User: A single tryptophan sits in the binding site of my target, a SnoaL-like domain-containing protein. How does my 88-residue minibinder meet that site?

Target: MTDIRKNTQLVLDYLETMWNQGRVEEAERFVAAELAQHNHGLADGRAALVGLIGSLRSQFPELRFEVARTAAEGELVFVHSHAVLVPGQPGMAVVDVFRIADGLIAEHWDVAAEVPPTTASGRPVI

Starting binder: MSELARELLNSPEAERLRRRYPEFFRRQAEYMRENGIDPAALNLDDFNPDGDPDDPLYRLYQVLRYFLSFMSPRRQEIVLELLREAAQ

Folding the sequences together gives this model.
């Protein structure tokens, strides 16, 4: 039986622990060794993800994903967030999609766009 | 500097990117300088995902490909020229 609340919490804890706090040594708590990766700039696997996070945080230690909203269905968790490398600079509006298997993140997709300075409606894009 | 590079660096898009991401360019330029990476030789197609994760060039390409992955080819060209400018 799939517990979407548990899956959502796993993903939120992953983002906070590894990305926002940089604690990549905890990756085995969150990510399957054979992570299937759909971001065109990353190879498959937990090790490649750990490497990326380490590289980004070594240069941008203030990096944060600011979660705006989530949704979950079946094994999938969707996270809509504002990813900011440097406080005070604009970031990216990101949707990350995760498939959870056996209590771990097993697969990842994403799309992102730059946050524009203005919008036609006056509302922020995230 | 080539004529194309000058045109890209003087474009409105380049000016907007300089204003929006000054710390990104400054930190990447410093990283390249500290690690002896020649900005003129950067080519995103050289990235090997199976490369050595401790290699400074591999790590630079990870960051650049991640940052640029959602940008048009023209904007990617502008970002690369802005990196070269910042590294001078």
């Amino acid at each position: 039986m799939t517990d979407i609340r548990k899956n959502t919490q796993l993903v939120l804890d992953y983002l906070e622990t590894m990305w926002n706090q940089g604690r990549v040594e905890e990756a085995e708590r969150f990510v399957a060794a054979e992570l299937a990766q759909h971001n065109h700039g990353l190879a498959d696997g937990r090790a490649a993800l750990v490497g990326l996070i380490g590289s980004l945080r070594s240069q941008f230690p203030e990096l944060r994903f600011e979660v705006a909203r989530t949704a979950a269905e079946g094994e999938l968790v969707f996270v809509h967030s504002h990813a900011v490398l440097v406080p005070g600079q604009p970031g990216m509006a990101v949707v990350d999609v995760f498939r959870i298997a056996d209590g771990l993140i097993a697969e990842h997709w994403d799309v992102a766009a730059e946050v524009p300075p203005t919008t036609a409606s006056g509302r922020p894009v995230i | 500097m080539s004529e194309l590079a000058r045109e890209l660096l003087n474009s409105p898009e380049a000016e907007r990117l300089r204003r929006r991401y000054p710390e990104f360019f400054r930190r990447q330029a410093e990283y390249m300088r500290e690690n002896g990476i020649d900005p003129a030789a950067l080519n995103l197609d050289d990235f090997n995902p199976d490369g050595d994760p401790d290699d400074p060039l591999y790590r630079l390409y990870q960051v650049l490909r991640y940052f640029l992955s959602f940008m048009s080819p023209r904007r990617q060209e502008i970002v690369l020229e802005l990196l070269r400018e910042a590294a001078q």

Model: Mainly through its third and fourth helices. Helix 3 lies against target loops carrying Phe60, Leu85 and Gln89, while helix 4 runs from the target's Leu52, Ser55 and Leu56 to a strand bearing Val111 and Ala112. All structures and effects on binding here are computed, so they are plausible estimates rather than measurements.

User: Would the R59Y+F70S variant bind less well than the starting design?

Model: Yes, far less well, by prediction. In binder helix 4, Arg59 rests on target Ser55, and Phe70 covers target Val111 and Ala112. The variant has no reliable placement on the target, so its contacts can't be read, and neither change can be blamed alone. The starting design remains the current lead.

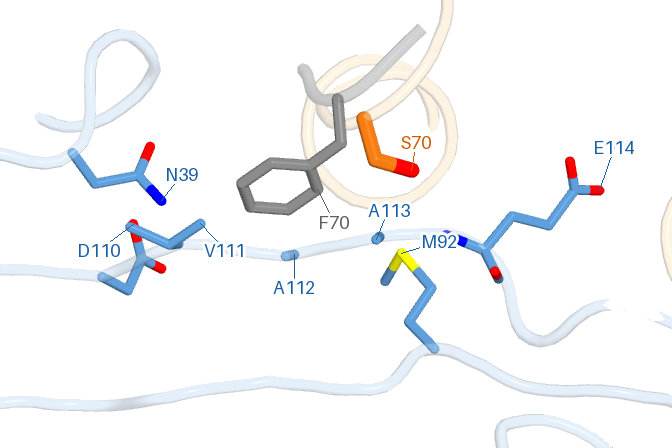
F70S near target Val111 and Ala112, with the old side chain gray, the new one orange and target residues blue. Each close-up shows one of several predicted models, with close polar atoms joined by dashes; the text counts only contacts that most of the models share.

User: After R59K alone, how well does it bind?

Model: About as well as before, the prediction says. Lysine keeps the positive charge but only grazes target Ser55, while the backbone of binder Ser69 gains a hydrogen bond to target His40. The change isn't kept.

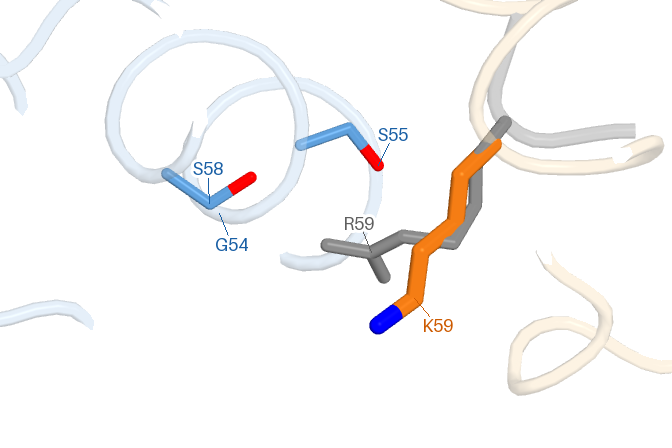
R59K beside target Gly54, Ser55 and Ser58.

User: With Q28M, is binding tightened or loosened?

Model: Tightened, as modelled. Gln28 in binder helix 3 hardly reaches target Gln59 and Phe60, whereas methionine settles against Phe60. A flexible nonpolar chain probably suits that ring better than an amide does. Binder Arg20 also gains a salt bridge to target Glu114, and binder Phe67 meets target Leu56. This becomes the current lead.

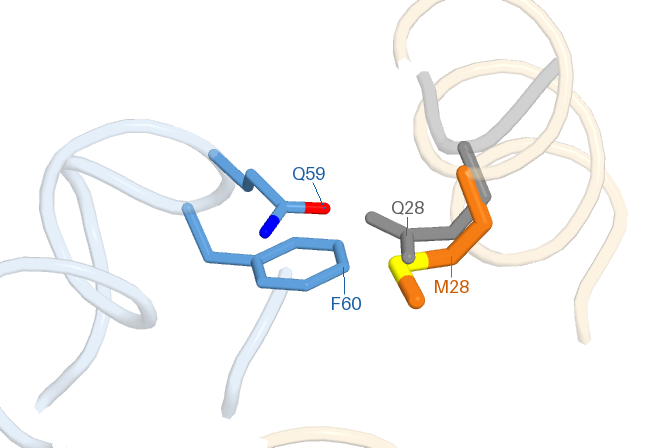
Q28M beside target Gln59 and Phe60.

User: Suppose R20N+S69T goes in. What happens to binding?

Model: Predicted binding stays put. In binder helix 2, Asn20 still touches target Pro90 but lacks arginine's salt bridge to Glu114 and hydrogen bond to the Val115 backbone. In helix 4, Thr69 leans on target His40 as serine does. Binder Tyr66 now reaches that tryptophan, target Trp19, perhaps offsetting losses that extend to binder Arg16 and Phe67. The current lead stands.

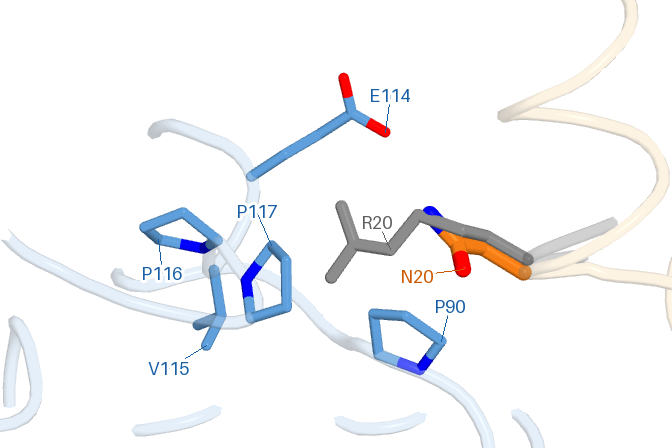
R20N near target Pro90, Glu114 and Val115.

User: Is binding impaired by R16H?

Model: No, it's expected to be preserved. Arg16 in binder helix 2 forms a salt bridge with target Glu114, and histidine offers a hydrogen bond instead. That seems an adequate substitute here, but it isn't carried forward.

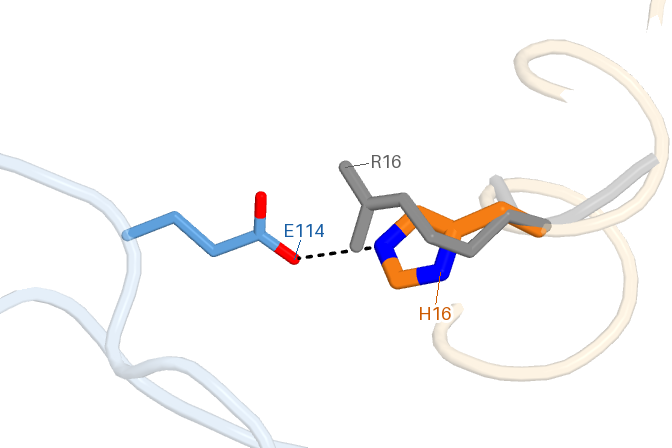
R16H beside target Glu114.

User: Would R20N+R75E bind less well than the current lead?

Model: No, it's predicted to bind better. Binder Asn20 again keeps only target Pro90, and position 75 in helix 5 gives up its salt bridge to target Glu114 without finding a steady partner. Those losses don't explain a gain.

Elsewhere, binder Arg65 and Ser69 gain hydrogen bonds to the target's Gly41 backbone and Asn39 respectively, and binder Tyr66 meets target Trp19, although binder Tyr21, Phe24 and Phe67 lose some packing. Helix 4 may be seated better, but neither change is tested alone. Both enter the current lead alongside Q28M.

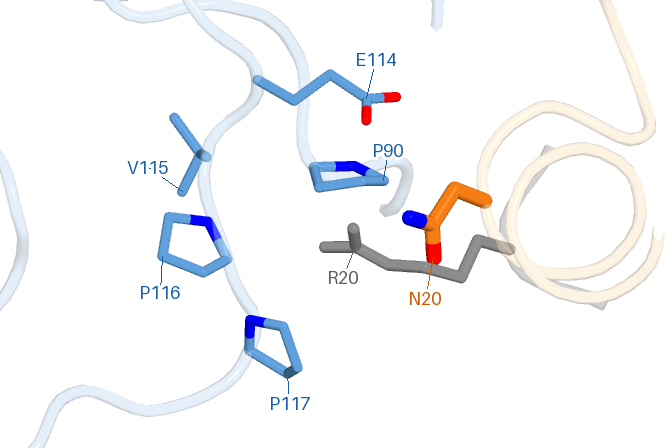
R20N near target Pro90, Glu114 and Val115.

User: Does Y21F tighten binding or loosen it?

Model: It tightens it, going by the prediction. Tyr21, in the binder loop before helix 3, touches target Glu114 and hydrogen-bonds to it. Phenylalanine loses that bond but lies against both Glu114 and target Met92, suggesting that the ring fits this partly nonpolar spot better without a hydroxyl. Binder Phe24 regains target Leu85, and binder Arg16 and Glu23 add packing. Y21F joins the current lead.

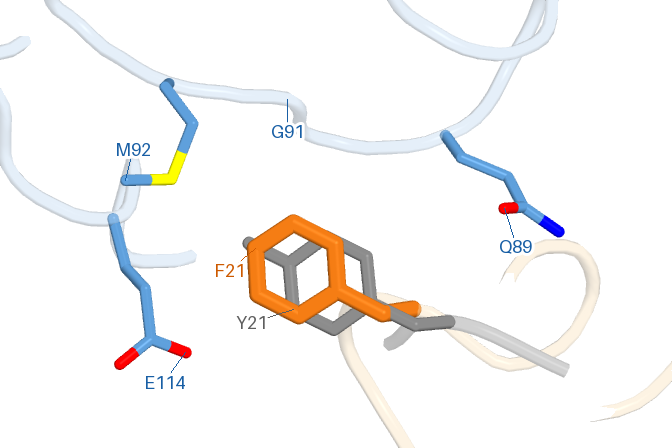
Y21F beside target Met92 and Glu114.

User: What happens to binding after E23L+F70N?

Model: Computed binding drops sharply. In binder helix 3, Leu23 touches target Val86 and Gln89 just as glutamate does. Binder Phe70 by now spans target Met92, Asp110, Val111 and Ala112, while asparagine reaches only the last two, adding a hydrogen bond to the Ala112 backbone. Binder Arg27 and Arg65 also lose hydrogen bonds to the target backbone. Reduced coverage of the strands may contribute, but this trial doesn't separate the changes. Neither is kept.

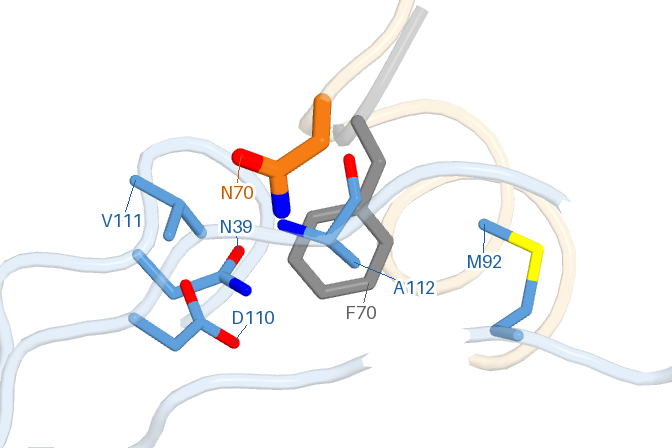
F70N among target Met92, Asp110, Val111 and Ala112.

User: And if R16H is introduced into the current lead now?

Model: Predicted binding decreases. Histidine again trades the salt bridge with target Glu114 for a hydrogen bond, but now binder Asn20 loses its bond to Glu114, and binder Phe24 leaves target Leu85. With the binder's arginines at 20 and 75 gone, the charge at 16 plausibly matters more than before. Arg16 stays.

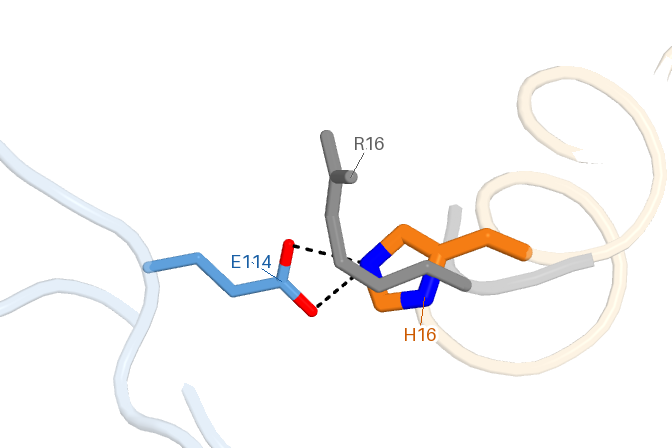
R16H beside target Glu114.

User: Is binding impaired by F70S on its own?

Model: Yes, it's modelled as impaired. Serine touches target Ala112 and bonds to its backbone, but cannot reach Met92, Asp110 or Val111. Even with a new bond from binder Arg65 to the target's His40 backbone, polar contacts apparently don't repay the loss of the ring. Phe70 stays.

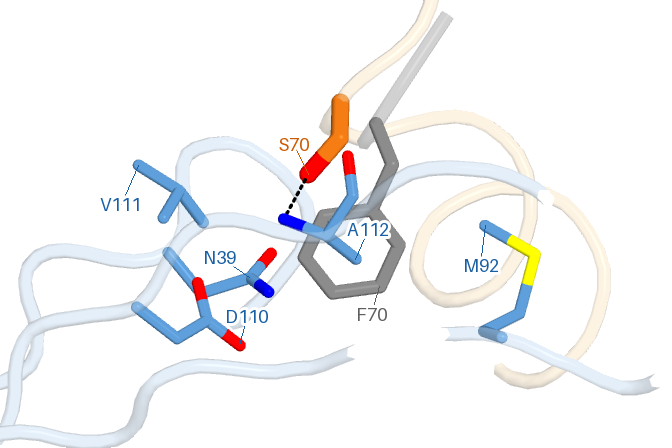
F70S among target Met92, Asp110, Val111 and Ala112.

User: Would the S69Y variant bind less well?

Model: Yes, it's predicted to bind far less well. Binder Ser69 hydrogen-bonds to target Asn39 and, through its backbone, to His40. Tyrosine touches both, reaches target Asp110 and Ala112 and bonds to Asp110, yet the original bonds vanish. Binder Arg65 also loses target Gly41, and binder Tyr66 loses target Trp19. The bulky ring probably wedges helix 4 away from this loop, and the change is dropped.

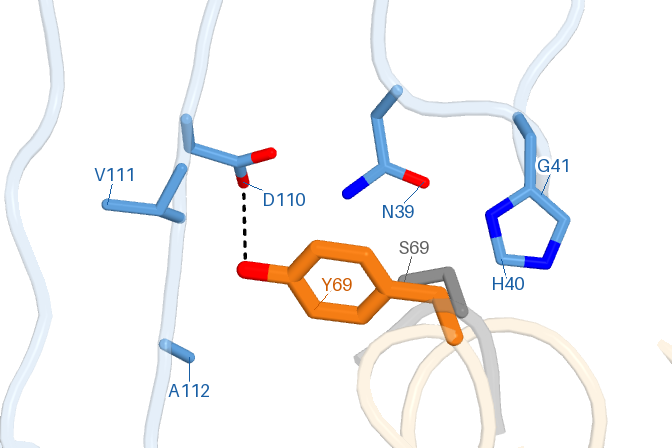
S69Y among target Asn39, His40, Asp110 and Ala112.

User: After E23L alone, how well does it bind?

Model: Probably less well, according to the prediction. Either side chain at binder position 23 rests on target Val86 and Gln89, and nothing else shifts, so the contacts don't explain it. Glu23 stays.

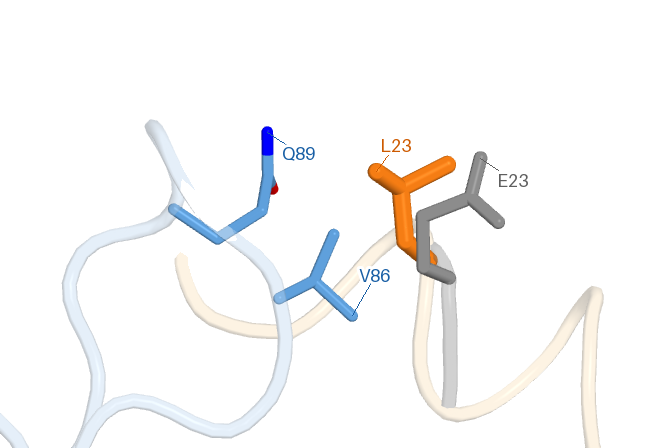
E23L beside target Val86 and Gln89.

User: With F70R, is binding tightened or loosened?

Model: Loosened, as computed. Arginine forms a salt bridge with target Asp110 but gives up the ring's packing across the strands, and binder Phe24, Arg65 and Ser69 lose contacts too. Matching a charge seems a poor exchange for covering this largely nonpolar patch. The current lead is unchanged.

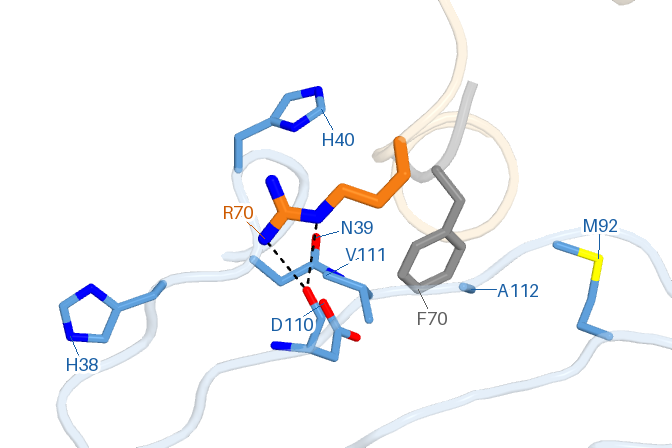
F70R among target Met92, Asp110, Val111 and Ala112.

User: Suppose position 28 reverts, with M28Q. What happens?

Model: Binding is expected to decrease. Glutamine hydrogen-bonds to target Gln59 but leaves Phe60, and binder Phe24 slips off target Leu85. This mirrors the Q28M trial and supports the idea that nonpolar contact is worth more here than a polar bond. Met28 stays.

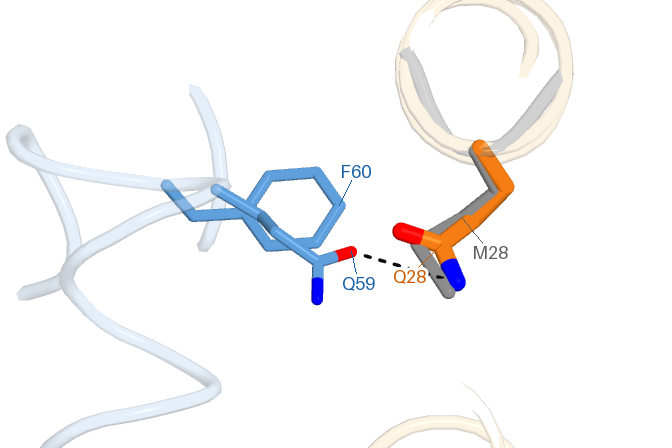
M28Q beside target Gln59 and Phe60.

User: Is binding impaired by R59E+F70I?

Model: Yes, severely, in the prediction. Binder Glu59 keeps arginine's contacts with target Ser55 and Ser58 and adds a hydrogen bond to target Gln59. Binder Ile70 touches target Met92, Ala112 and Ala113 but misses Asp110 and Val111, while binder Gln62 and Ser69 lose hydrogen bonds. The reversed charge, the branched chain replacing a flat ring, or both could be responsible. Neither is kept.

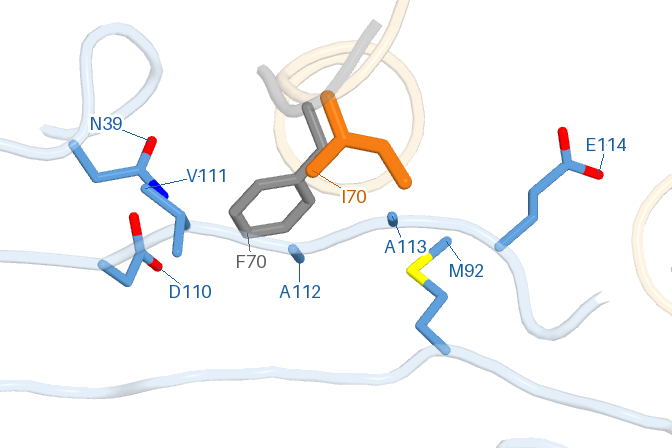
F70I near target Met92, Val111, Ala112 and Ala113.

User: Would F24V+F70S bind less well than the current lead?

Model: Yes, much less well, as modelled. In binder helix 3, Val24 still touches target Phe60 and Leu85, but Ser70 in helix 4 only brushes target Ala112. Binder Arg27, Arg59 and Arg65 lose hydrogen bonds. The drop exceeds that for F70S alone, suggesting that the larger side chain at 24 helps, at least when Phe70 is absent. Both rings stay.

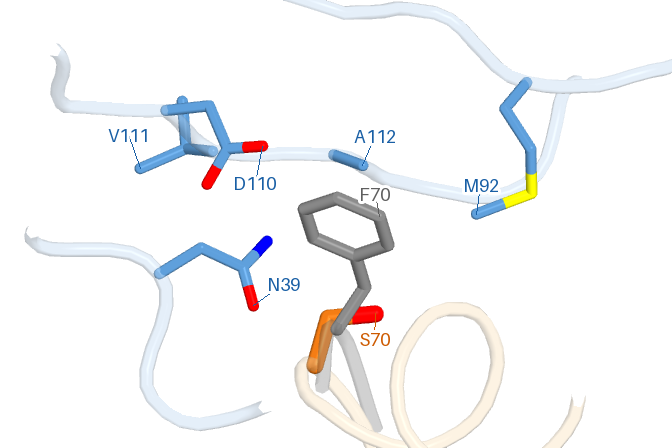
F70S among target Met92, Asp110, Val111 and Ala112.

User: After Y31T+Y66M, how well does it bind?

Model: Less well than before, by prediction. In binder helix 3, Thr31 scarcely reaches target Gln59, where tyrosine rests. In helix 4, Met66 keeps target Leu42 and Leu52 but loses Trp19 and Leu56. Binder Met28 also comes off target Phe60. Both replacements cover less of the target, though their shares of the loss can't be separated, and neither is kept.

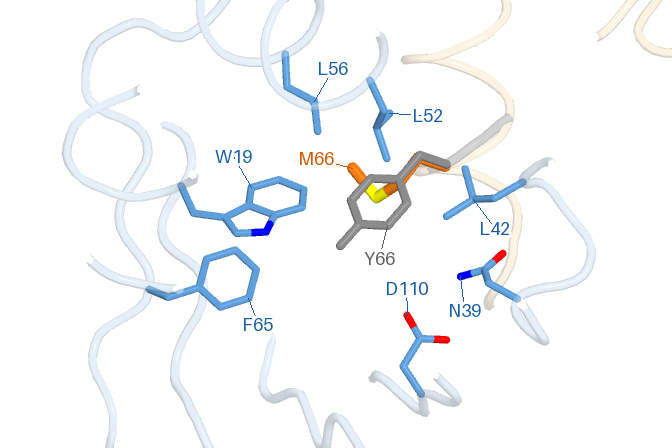
Y66M among target Trp19, Leu42, Leu52 and Leu56.

User: Which design comes out best overall?

Model: The one carrying R20N+Y21F+Q28M+R75E. It is predicted to bind far better than the start, with a confidently modelled interface.

Final binder: MSELARELLNSPEAERLRRNFPEFFRRMAEYMRENGIDPAALNLDDFNPDGDPDDPLYRLYQVLRYFLSFMSPREQEIVLELLREAAQ

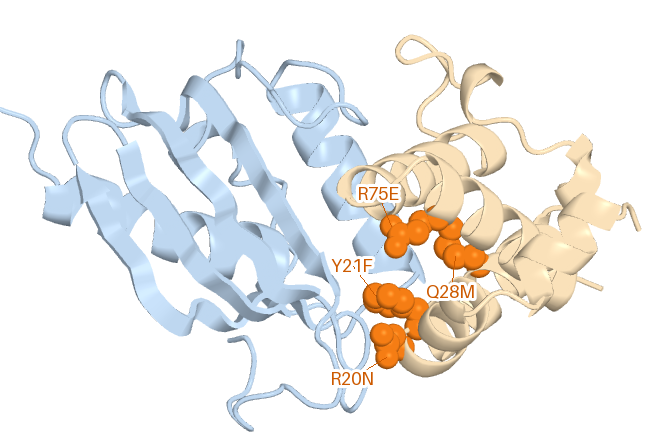
The final complex, with the target pale blue, the binder pale orange and the side chains of R20N+Y21F+Q28M+R75E as orange spheres.

User: So what does this target want from a binder?

Model: The predictions favor nonpolar side chains that cover its hydrophobic patches. The clearest cases are binder Phe70 across target Met92, Val111 and Ala112, binder Phe21 against target Met92, and binder Met28 on target Phe60. Paired changes give more tentative support to binder Phe24 on target Phe60 and Leu85, binder Tyr66 among target Trp19 and the nearby leucines, and binder Tyr31 on target Gln59.

Among the binder's polar positions, they favor a small residue such as Ser69 beside target Asn39 and His40, Glu23 beside target Val86 and Gln89, and a positive Arg16 at target Glu114 once the arginines at 20 and 75 are gone.

They argue against a bulky ring at binder position 69, and against trading packing at 28 or 70 for a hydrogen bond or salt bridge. They also caution that a change that looks harmless in one design, like R16H, can be costly in another.